Substitutions in a minibinder designed against an OAA-family lectin domain

Target, the OAA-family lectin sugar binding domain-containing protein of Nocardioides zeae: MNVRRRLAQLCALPLVAVGLAAAGQAPATAADYEWTLYSNTGSSVAKLVWRDGTNTLCVKRTGSLGTLYGSVRHPDGGWTTLVVHGDSDCRTVSIREDYWTQFSLRSSLRPGGQATWNGYT

Starting binder, 64 residues: QMKLQPIKKFKDGLYVVYLIDDDDPDNWYAYGQFKTKKEAEEARKEVKKNLPEVKKFFEEIRNL

Predicted complex (target, then binder):
């Protein structure tokens, strides 16, 4: 998919476009994702979920007591950030469809700090 | 200063490229989530090649 590679280059000031090894990746349409933020001891702190069909970003707590910040990067370099104080929350994100970009998840507490992943919206 | 670490395999069997902040060793920065060590090693090579840009990116997301 030539479009995927071009979109990644347009979006990636940092090298997040290579965060998923392009060799061996299935040429998928935009997809649902579930990623895990780990503590420094390897336990799960939280999960970031992207639901493609509804452009929904969710954060689910699995361990941390801190505030959770789940985010997705827009083409203009700005971010939509979902702040979660409880067990989970979701929000619909108005963002370009089929856009290769960066997602991030961090906790206000420092078990594992912060994480980032690449995906299609 | 963030320092790139060896590939770490987590309890769910996934591999992660990560960095540790040497002036605050409790700060870490996870990059990606890979099913195989080979995929993670490839990603780590790209992170190492472009380390200054990766560091700037993690500084940006720290304040989101």
């Amino acid at each position: 998919m030539n479009v995927r590679r071009r979109l990644a280059q347009l979006c990636a000031l940092p090298l997040v476009a290579v965060g998923l090894a392009a060799a061996g990746q299935a040429p998928a349409t935009a997809a649902d994702y579930e990623w895990t933020l780990y503590s420094n001891t390897g336990s799960s702190v939280a999960k970031l979920v992207w639901r493609d069909g509804t452009n929904t970003l969710c954060v689910k707590r699995t361990g941390s007591l801190g505030t959770l910040y789940g985010s997705v990067r827009h083409p203009d370099g700005g971010w939509t950030t979902l702040v979660v104080h409880g067990d989970s929350d979701c929000r619909t994100v108005s963002i370009r469809e089929d856009y290769w970009t960066q997602f991030s998840l961090r906790s206000s507490l420092r078990p594992g700090g912060q994480a980032t992943w690449n995906g299609y919206t | 200063q963030m320092k790139l670490q060896p590939i770490k395999k987590f309890k769910d069997g996934l591999y992660v490229v990560y960095l540790i902040d040497d002036d605050d060793p409790d700060n870490w920065y996870a990059y990606g989530q890979f099913k195989t060590k080979k995929e993670a090693e490839e990603a780590r090579k790209e992170v190492k090649k472009n380390l200054p840009e990766v560091k700037k990116f993690f500084e940006e997301i720290r304040n989101l």

The site consisted of target strands and adjoining loops. Binder residues 30 to 32 paired through their backbone with the target strand carrying Q114 and T116. On one side, binder F10, D12 and V16 gathered around target Y38; on the other, the binder's helix and terminal L64 lay across target W79 and its neighbors. Nothing was measured in the laboratory: all structures and effects on binding were predicted by computation. Substitutions are always in the binder, and each was compared with the best design so far.

Y29P was predicted to boost binding over the starting design. Proline kept the contact that tyrosine had made with target Q114 from this loop, while binder Y31 gained a hydrogen bond to target N118 and binder W28 lost contact with target S39. Because proline restricts the backbone, it may have steadied the adjacent pairing segment. The substitution was carried forward.

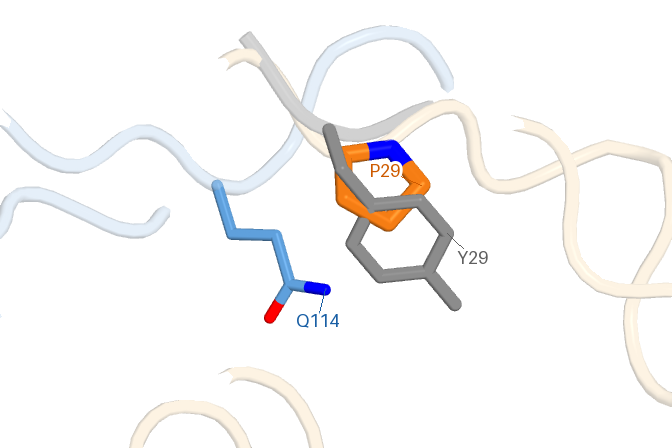
Y29P beside target Q114, with the old side chain in gray, the new one in orange and target residues in blue. Dashes in these pictures mark polar contacts in a single prediction; the text goes by what most predictions agree on, which may be fewer bonds.

E53Q ranked lower and was not kept. The glutamate, in the helix, had no consistent contact with the target, and glutamine only grazed target L13. The substitution removed a negative charge, but the contacts did not explain the decline.

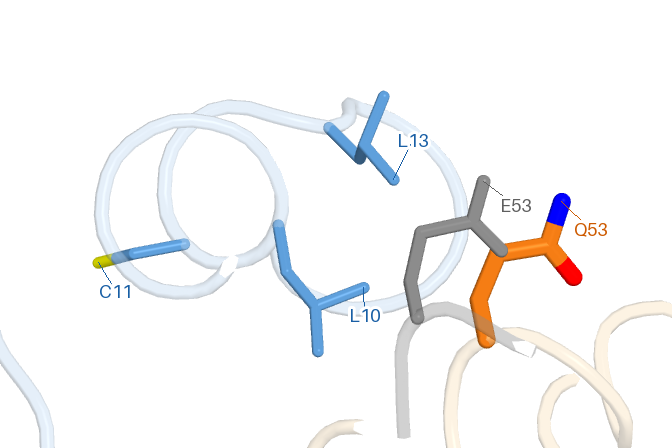
E53Q with target L10, C11 and L13.

F10I made the design much less likely to bind, by the model. From the binder's second strand, phenylalanine had rested against target Y38 and G42, whereas isoleucine reached only Y38. Binder D12 and V16 also lost their packing against Y38, and new contacts with target W117 and L10 elsewhere did not compensate. The broad ring probably helped organize the whole group around the tyrosine.

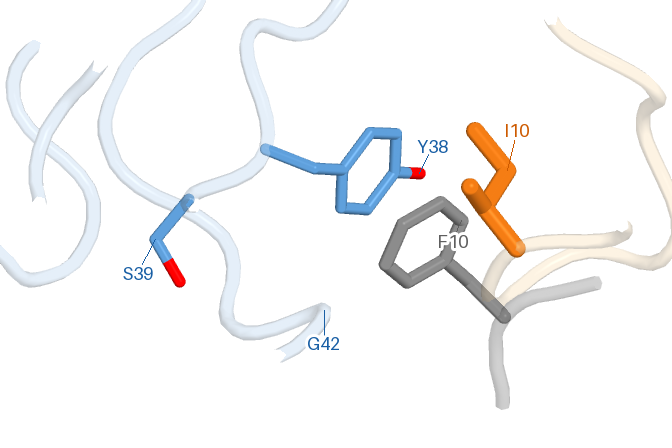
F10I with target Y38, S39 and G42.

L64R was predicted to diminish binding sharply. The terminal leucine had lain against target W79, with its backbone hydrogen-bonded to target R106. With arginine, the model could not place the binder reliably. A positive charge may have been ill suited to a position so near R106.

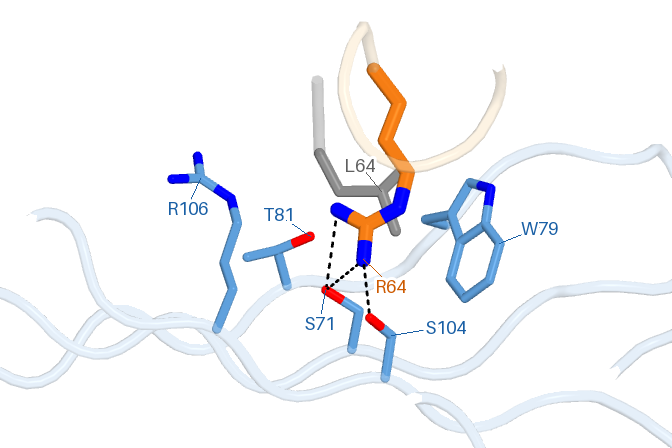
L64R with target S71, W79, T81, S104 and R106.

D12N also ranked far lower. The loop aspartate had both touched target Y38 and hydrogen-bonded to it, and the asparagine design had no dependable binding arrangement. The two side chains are nearly the same size, which suggested that the charged carboxylate, a better acceptor for a tyrosine hydroxyl, was what mattered.

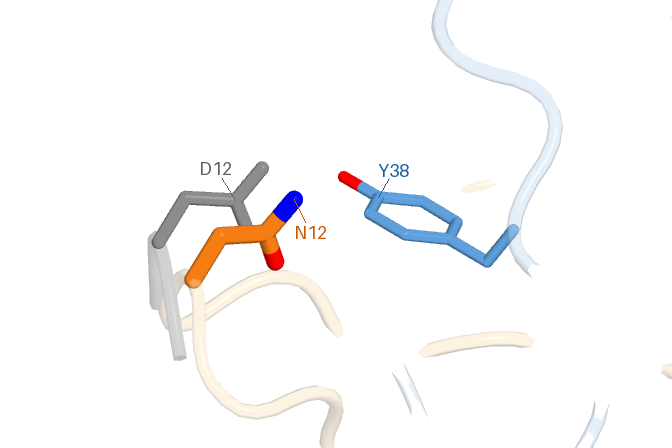
D12N near target Y38, with the variant laid onto the earlier design's pose.

With L64F, the design was less likely to bind, by the model. Phenylalanine preserved leucine's contact with target W79 and the backbone hydrogen bond to target R106, and additionally reached target S71. The contacts gave no clear reason for the decline, although the rigid ring may have fitted less comfortably than leucine.

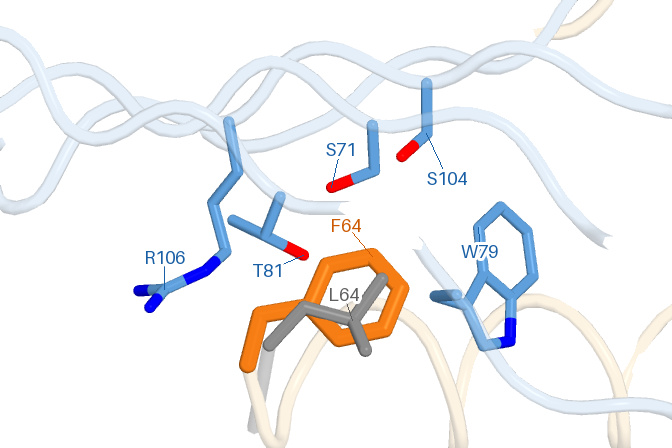
L64F with target S71, W79, T81, S104 and R106.

F58Y was predicted to diminish binding greatly. This helix phenylalanine had covered target Q114, A115 and T116, on the strand that paired with the binder. Tyrosine lost A115 but formed a hydrogen bond to T116, while binder N27 gained one to target Q114 and binder W28 regained contact with target S39. The hydroxyl may have disturbed a close nonpolar fit at a cost that these additions could not repay.

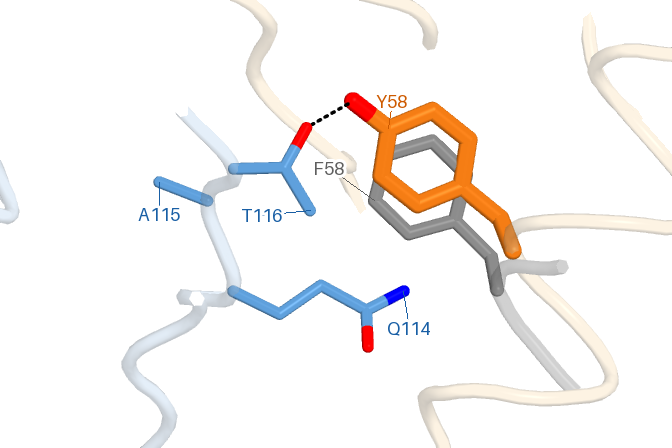
F58Y with target Q114, A115 and T116.

R62H ranked below the best design so far. Arginine at this helix position had sat close to the like charge of target R110, so removing it might have seemed helpful. Histidine kept the backbone hydrogen bond to target R106, but binder L64 lost its own bond to that residue. Arginine may have held the end of the chain in a better arrangement despite its charge.

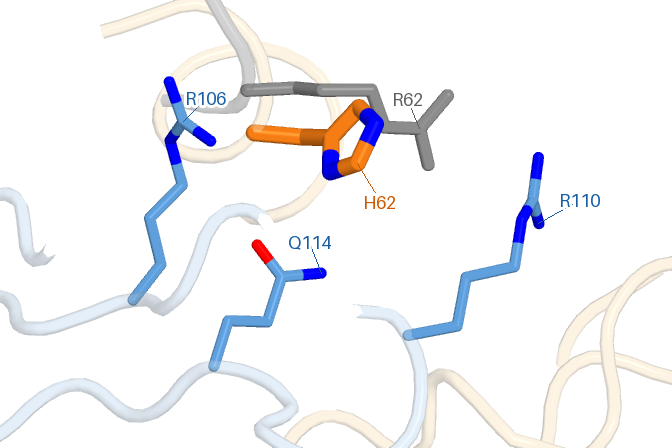
R62H with target R106, R110 and Q114.

For L64Q, the prediction was diminished binding. Glutamine still touched target W79 and formed hydrogen bonds to target S71, T81 and S104. However, the binder shifted, the backbones of its residues 62 and 64 lost their bonds to target R106, and its P29 left target Q114. Together with the arginine and phenylalanine designs, this suggested a preference for a moderately sized aliphatic side chain.

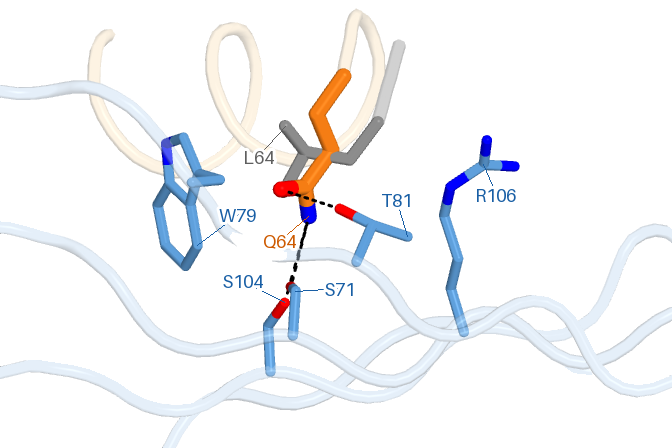
L64Q with target S71, W79, T81, S104 and R106.

A30F left the design far less likely to bind, by the model. Like alanine, phenylalanine paired with the backbone of target Q114 and T116 and touched target A115. The binder moved, however: its D26 gained contact with target P111, but its K8 lost a hydrogen bond to the target N40 backbone and its V16 parted from target Y38. The ring was probably too bulky for the original seating.

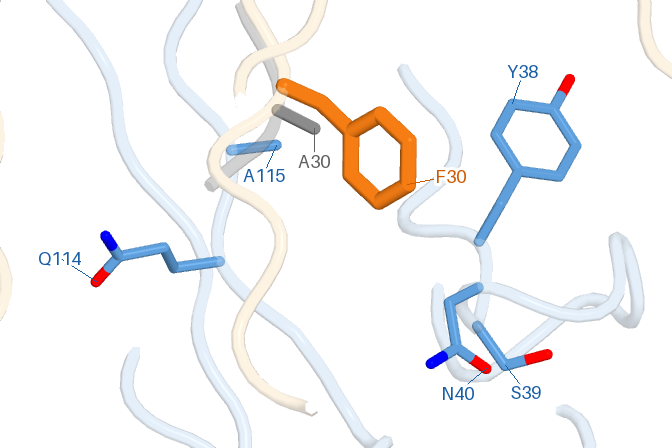
A30F with target Y38, S39, N40, Q114 and A115.

D26N ranked much lower. The loop aspartate had only brushed target N40 and P111, and asparagine lay against target R110 instead. So small a change in contacts did not account for the size of the effect, though losing a negative charge near R110 may have contributed.

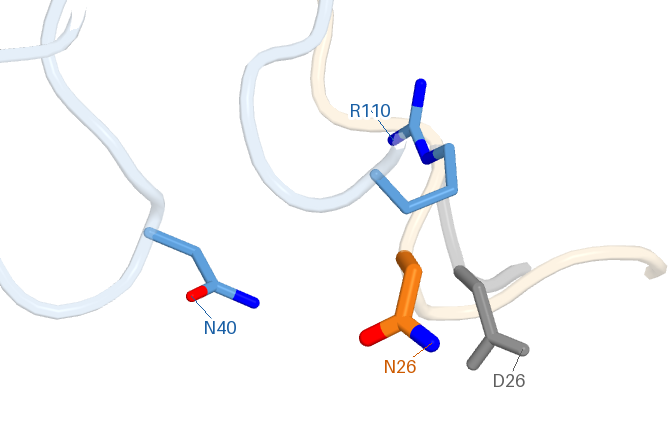
D26N with target N40 and R110.

A steep drop in binding was predicted for F58R. Where phenylalanine had covered target Q114, A115 and T116, arginine left the binder's position uncertain. A flexible, charged side chain was presumably a poor replacement for a nonpolar ring in this enclosed spot.

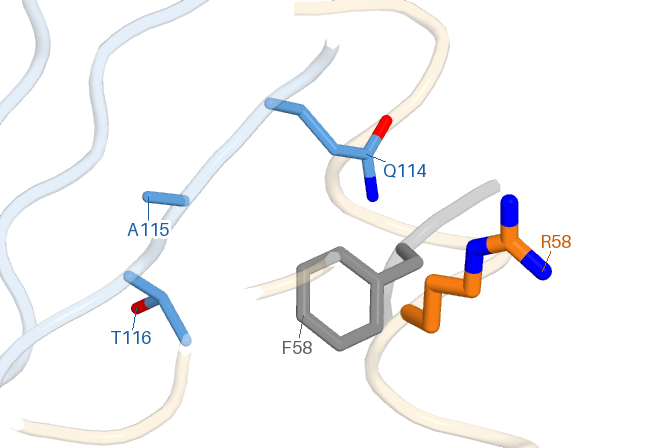
F58R with target Q114, A115 and T116.

Q33H likewise ranked far lower. Glutamine, just past the pairing segment, had rested against target W35 and hydrogen-bonded to the backbone of target T36. No reliable complex emerged with histidine, whose shorter, stiffer side chain may have been unable to reproduce that bond.

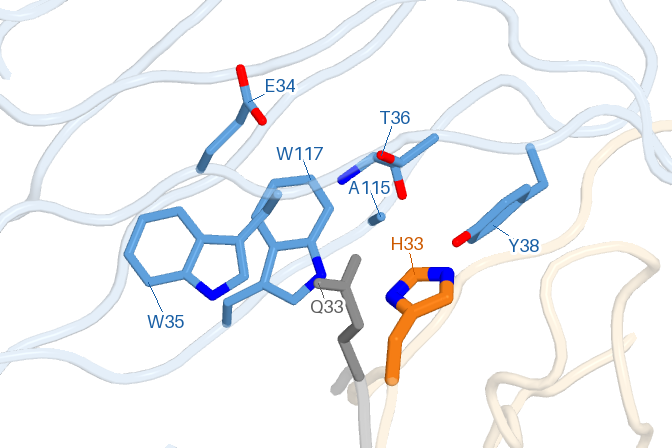
Q33H near target E34, W35, T36 and Y38, with the variant laid onto the earlier design's pose.

F57L made the design more likely to bind, by the model. Leucine kept this helix position's contacts with target W79 and Q102 but gave up the one with target T116. Elsewhere, binder D26 settled against target P111 and formed a backbone hydrogen bond with target G112, and binder N27 bonded to target Q114. The smaller side chain may have let that loop sit closer. This became the best design so far, carrying Y29P and F57L.

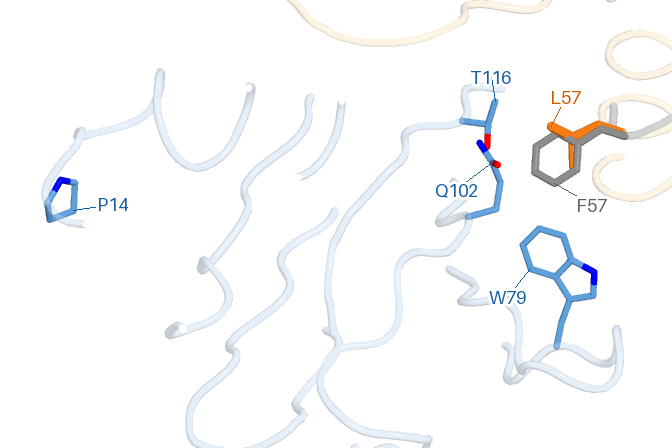
F57L with target P14, W79, Q102 and T116.

Q33I was predicted to diminish binding severely. Glutamine had by then been hydrogen-bonded to the backbone of target E34 as well as T36, while touching target W35. Isoleucine, which has no polar side-chain group, met target Y38 instead. The binder shifted, and its D12 and V16 lost Y38, although its L14 reached that residue and its D26 touched target R110. As with histidine, the likely problem was the loss of a long amide able to reach the target backbone.

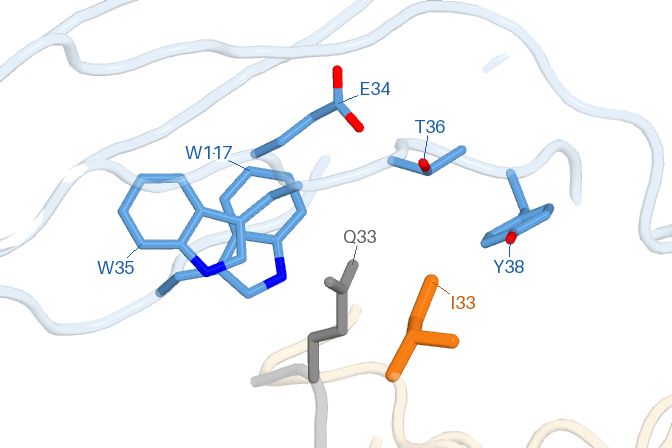
Q33I with target E34, W35, T36, Y38 and W117.

Y31H ranked lower. Within the pairing segment, tyrosine had lain against target T116 and hydrogen-bonded to target N118. Histidine kept T116, bonded to its backbone and touched target L20, but no longer reached N118. The bonds from binder D26 to target G112 and from binder L64 to target R106 disappeared, as did the contact of binder I61 with T116. Tyrosine's greater length may have helped keep the interface aligned.

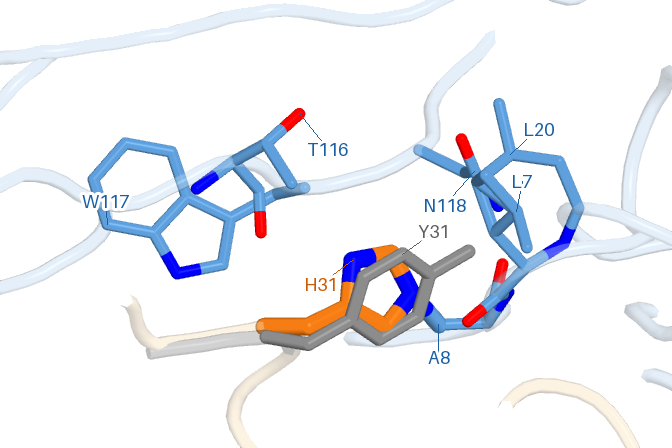
Y31H with target L20, T116, W117 and N118, the old binder laid onto the new pose.

With F58H, binding was much less likely, by the model. Histidine replaced phenylalanine's packing across target Q114, A115 and T116 with hydrogen bonds to Q114. Binder D26 gained a bond to target N40, but binder N27 and G32 lost theirs to target Q114 and W117, respectively. Tyrosine, arginine and histidine had all added polarity here, which pointed to a need for a nonpolar surface.

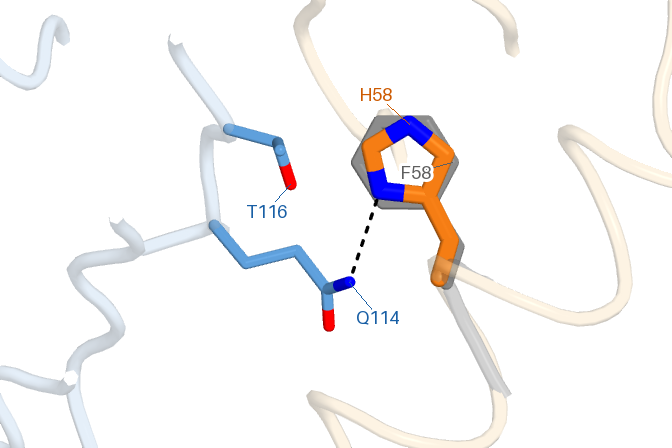
F58H with target Q114 and T116, the old binder laid onto the new pose.

F10I, now made in the design containing F57L, ranked lower, though less drastically than before. Isoleucine again kept target Y38 and lost target G42, and binder D12 and V16 again ceased to pack against Y38. Binder D26 exchanged its contact with target P111 for a backbone bond to target N40, and binder D24 pressed against target R110. The repeated losses around Y38 supported an organizing role for phenylalanine.

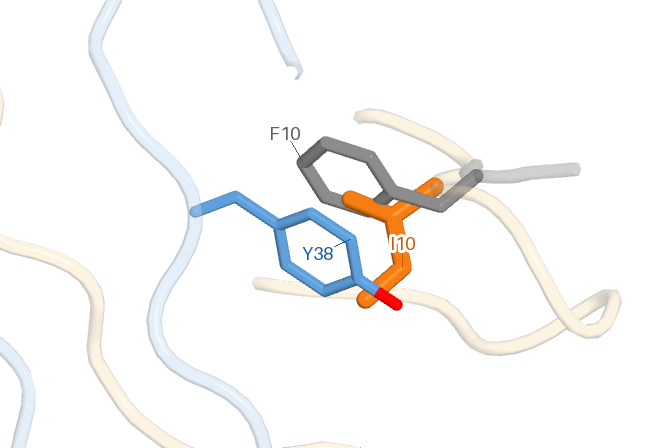
F10I with target Y38, the old binder laid onto the new pose.

The best design overall carried Y29P and F57L. It ranked far higher than the starting design, and its interface was predicted with confidence.

Final binder: QMKLQPIKKFKDGLYVVYLIDDDDPDNWPAYGQFKTKKEAEEARKEVKKNLPEVKKLFEEIRNL

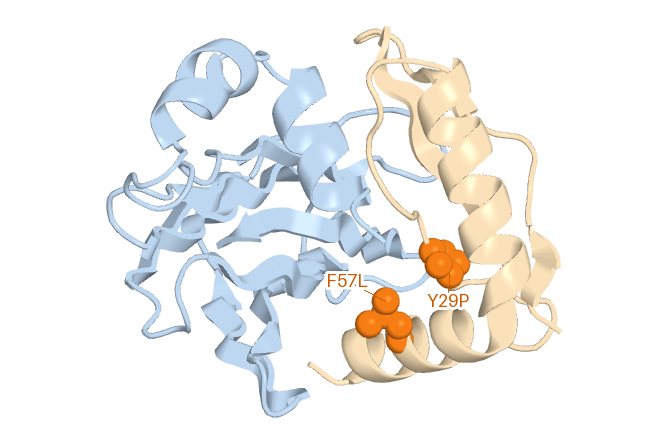
The final complex, with the target in pale blue, the binder in pale orange and the Y29P and F57L side chains as orange spheres.

The predictions favored a binder whose backbone paired with target Q114 and T116, with proline at binder position 29, a small residue at 30 and a tyrosine at 31 reaching target N118. Glutamine was preferred at binder position 33, where it bonded to the target backbone beside W35. Target Y38 was best served by an aromatic ring at binder position 10 and a carboxylate at 12, supported by binder V16. In the binder's helix and tail, the model preferred phenylalanine at 58 over target Q114 to T116, and leucines at 57 and 64 against target W79. Binder I61 and E60 also met W79, and binder E60 and D24 formed salt bridges with target R73 and R110, respectively, but these positions were not varied.

The changes to avoid, according to the predictions, were bulk at binder position 30, polar groups at 58 or 64, aromatic rings at 57 or 64, histidine in place of R62, and conversion of D12, D26 or E53 to amides. New hydrogen bonds did not by themselves raise a design's rank when existing packing or backbone bonds were lost.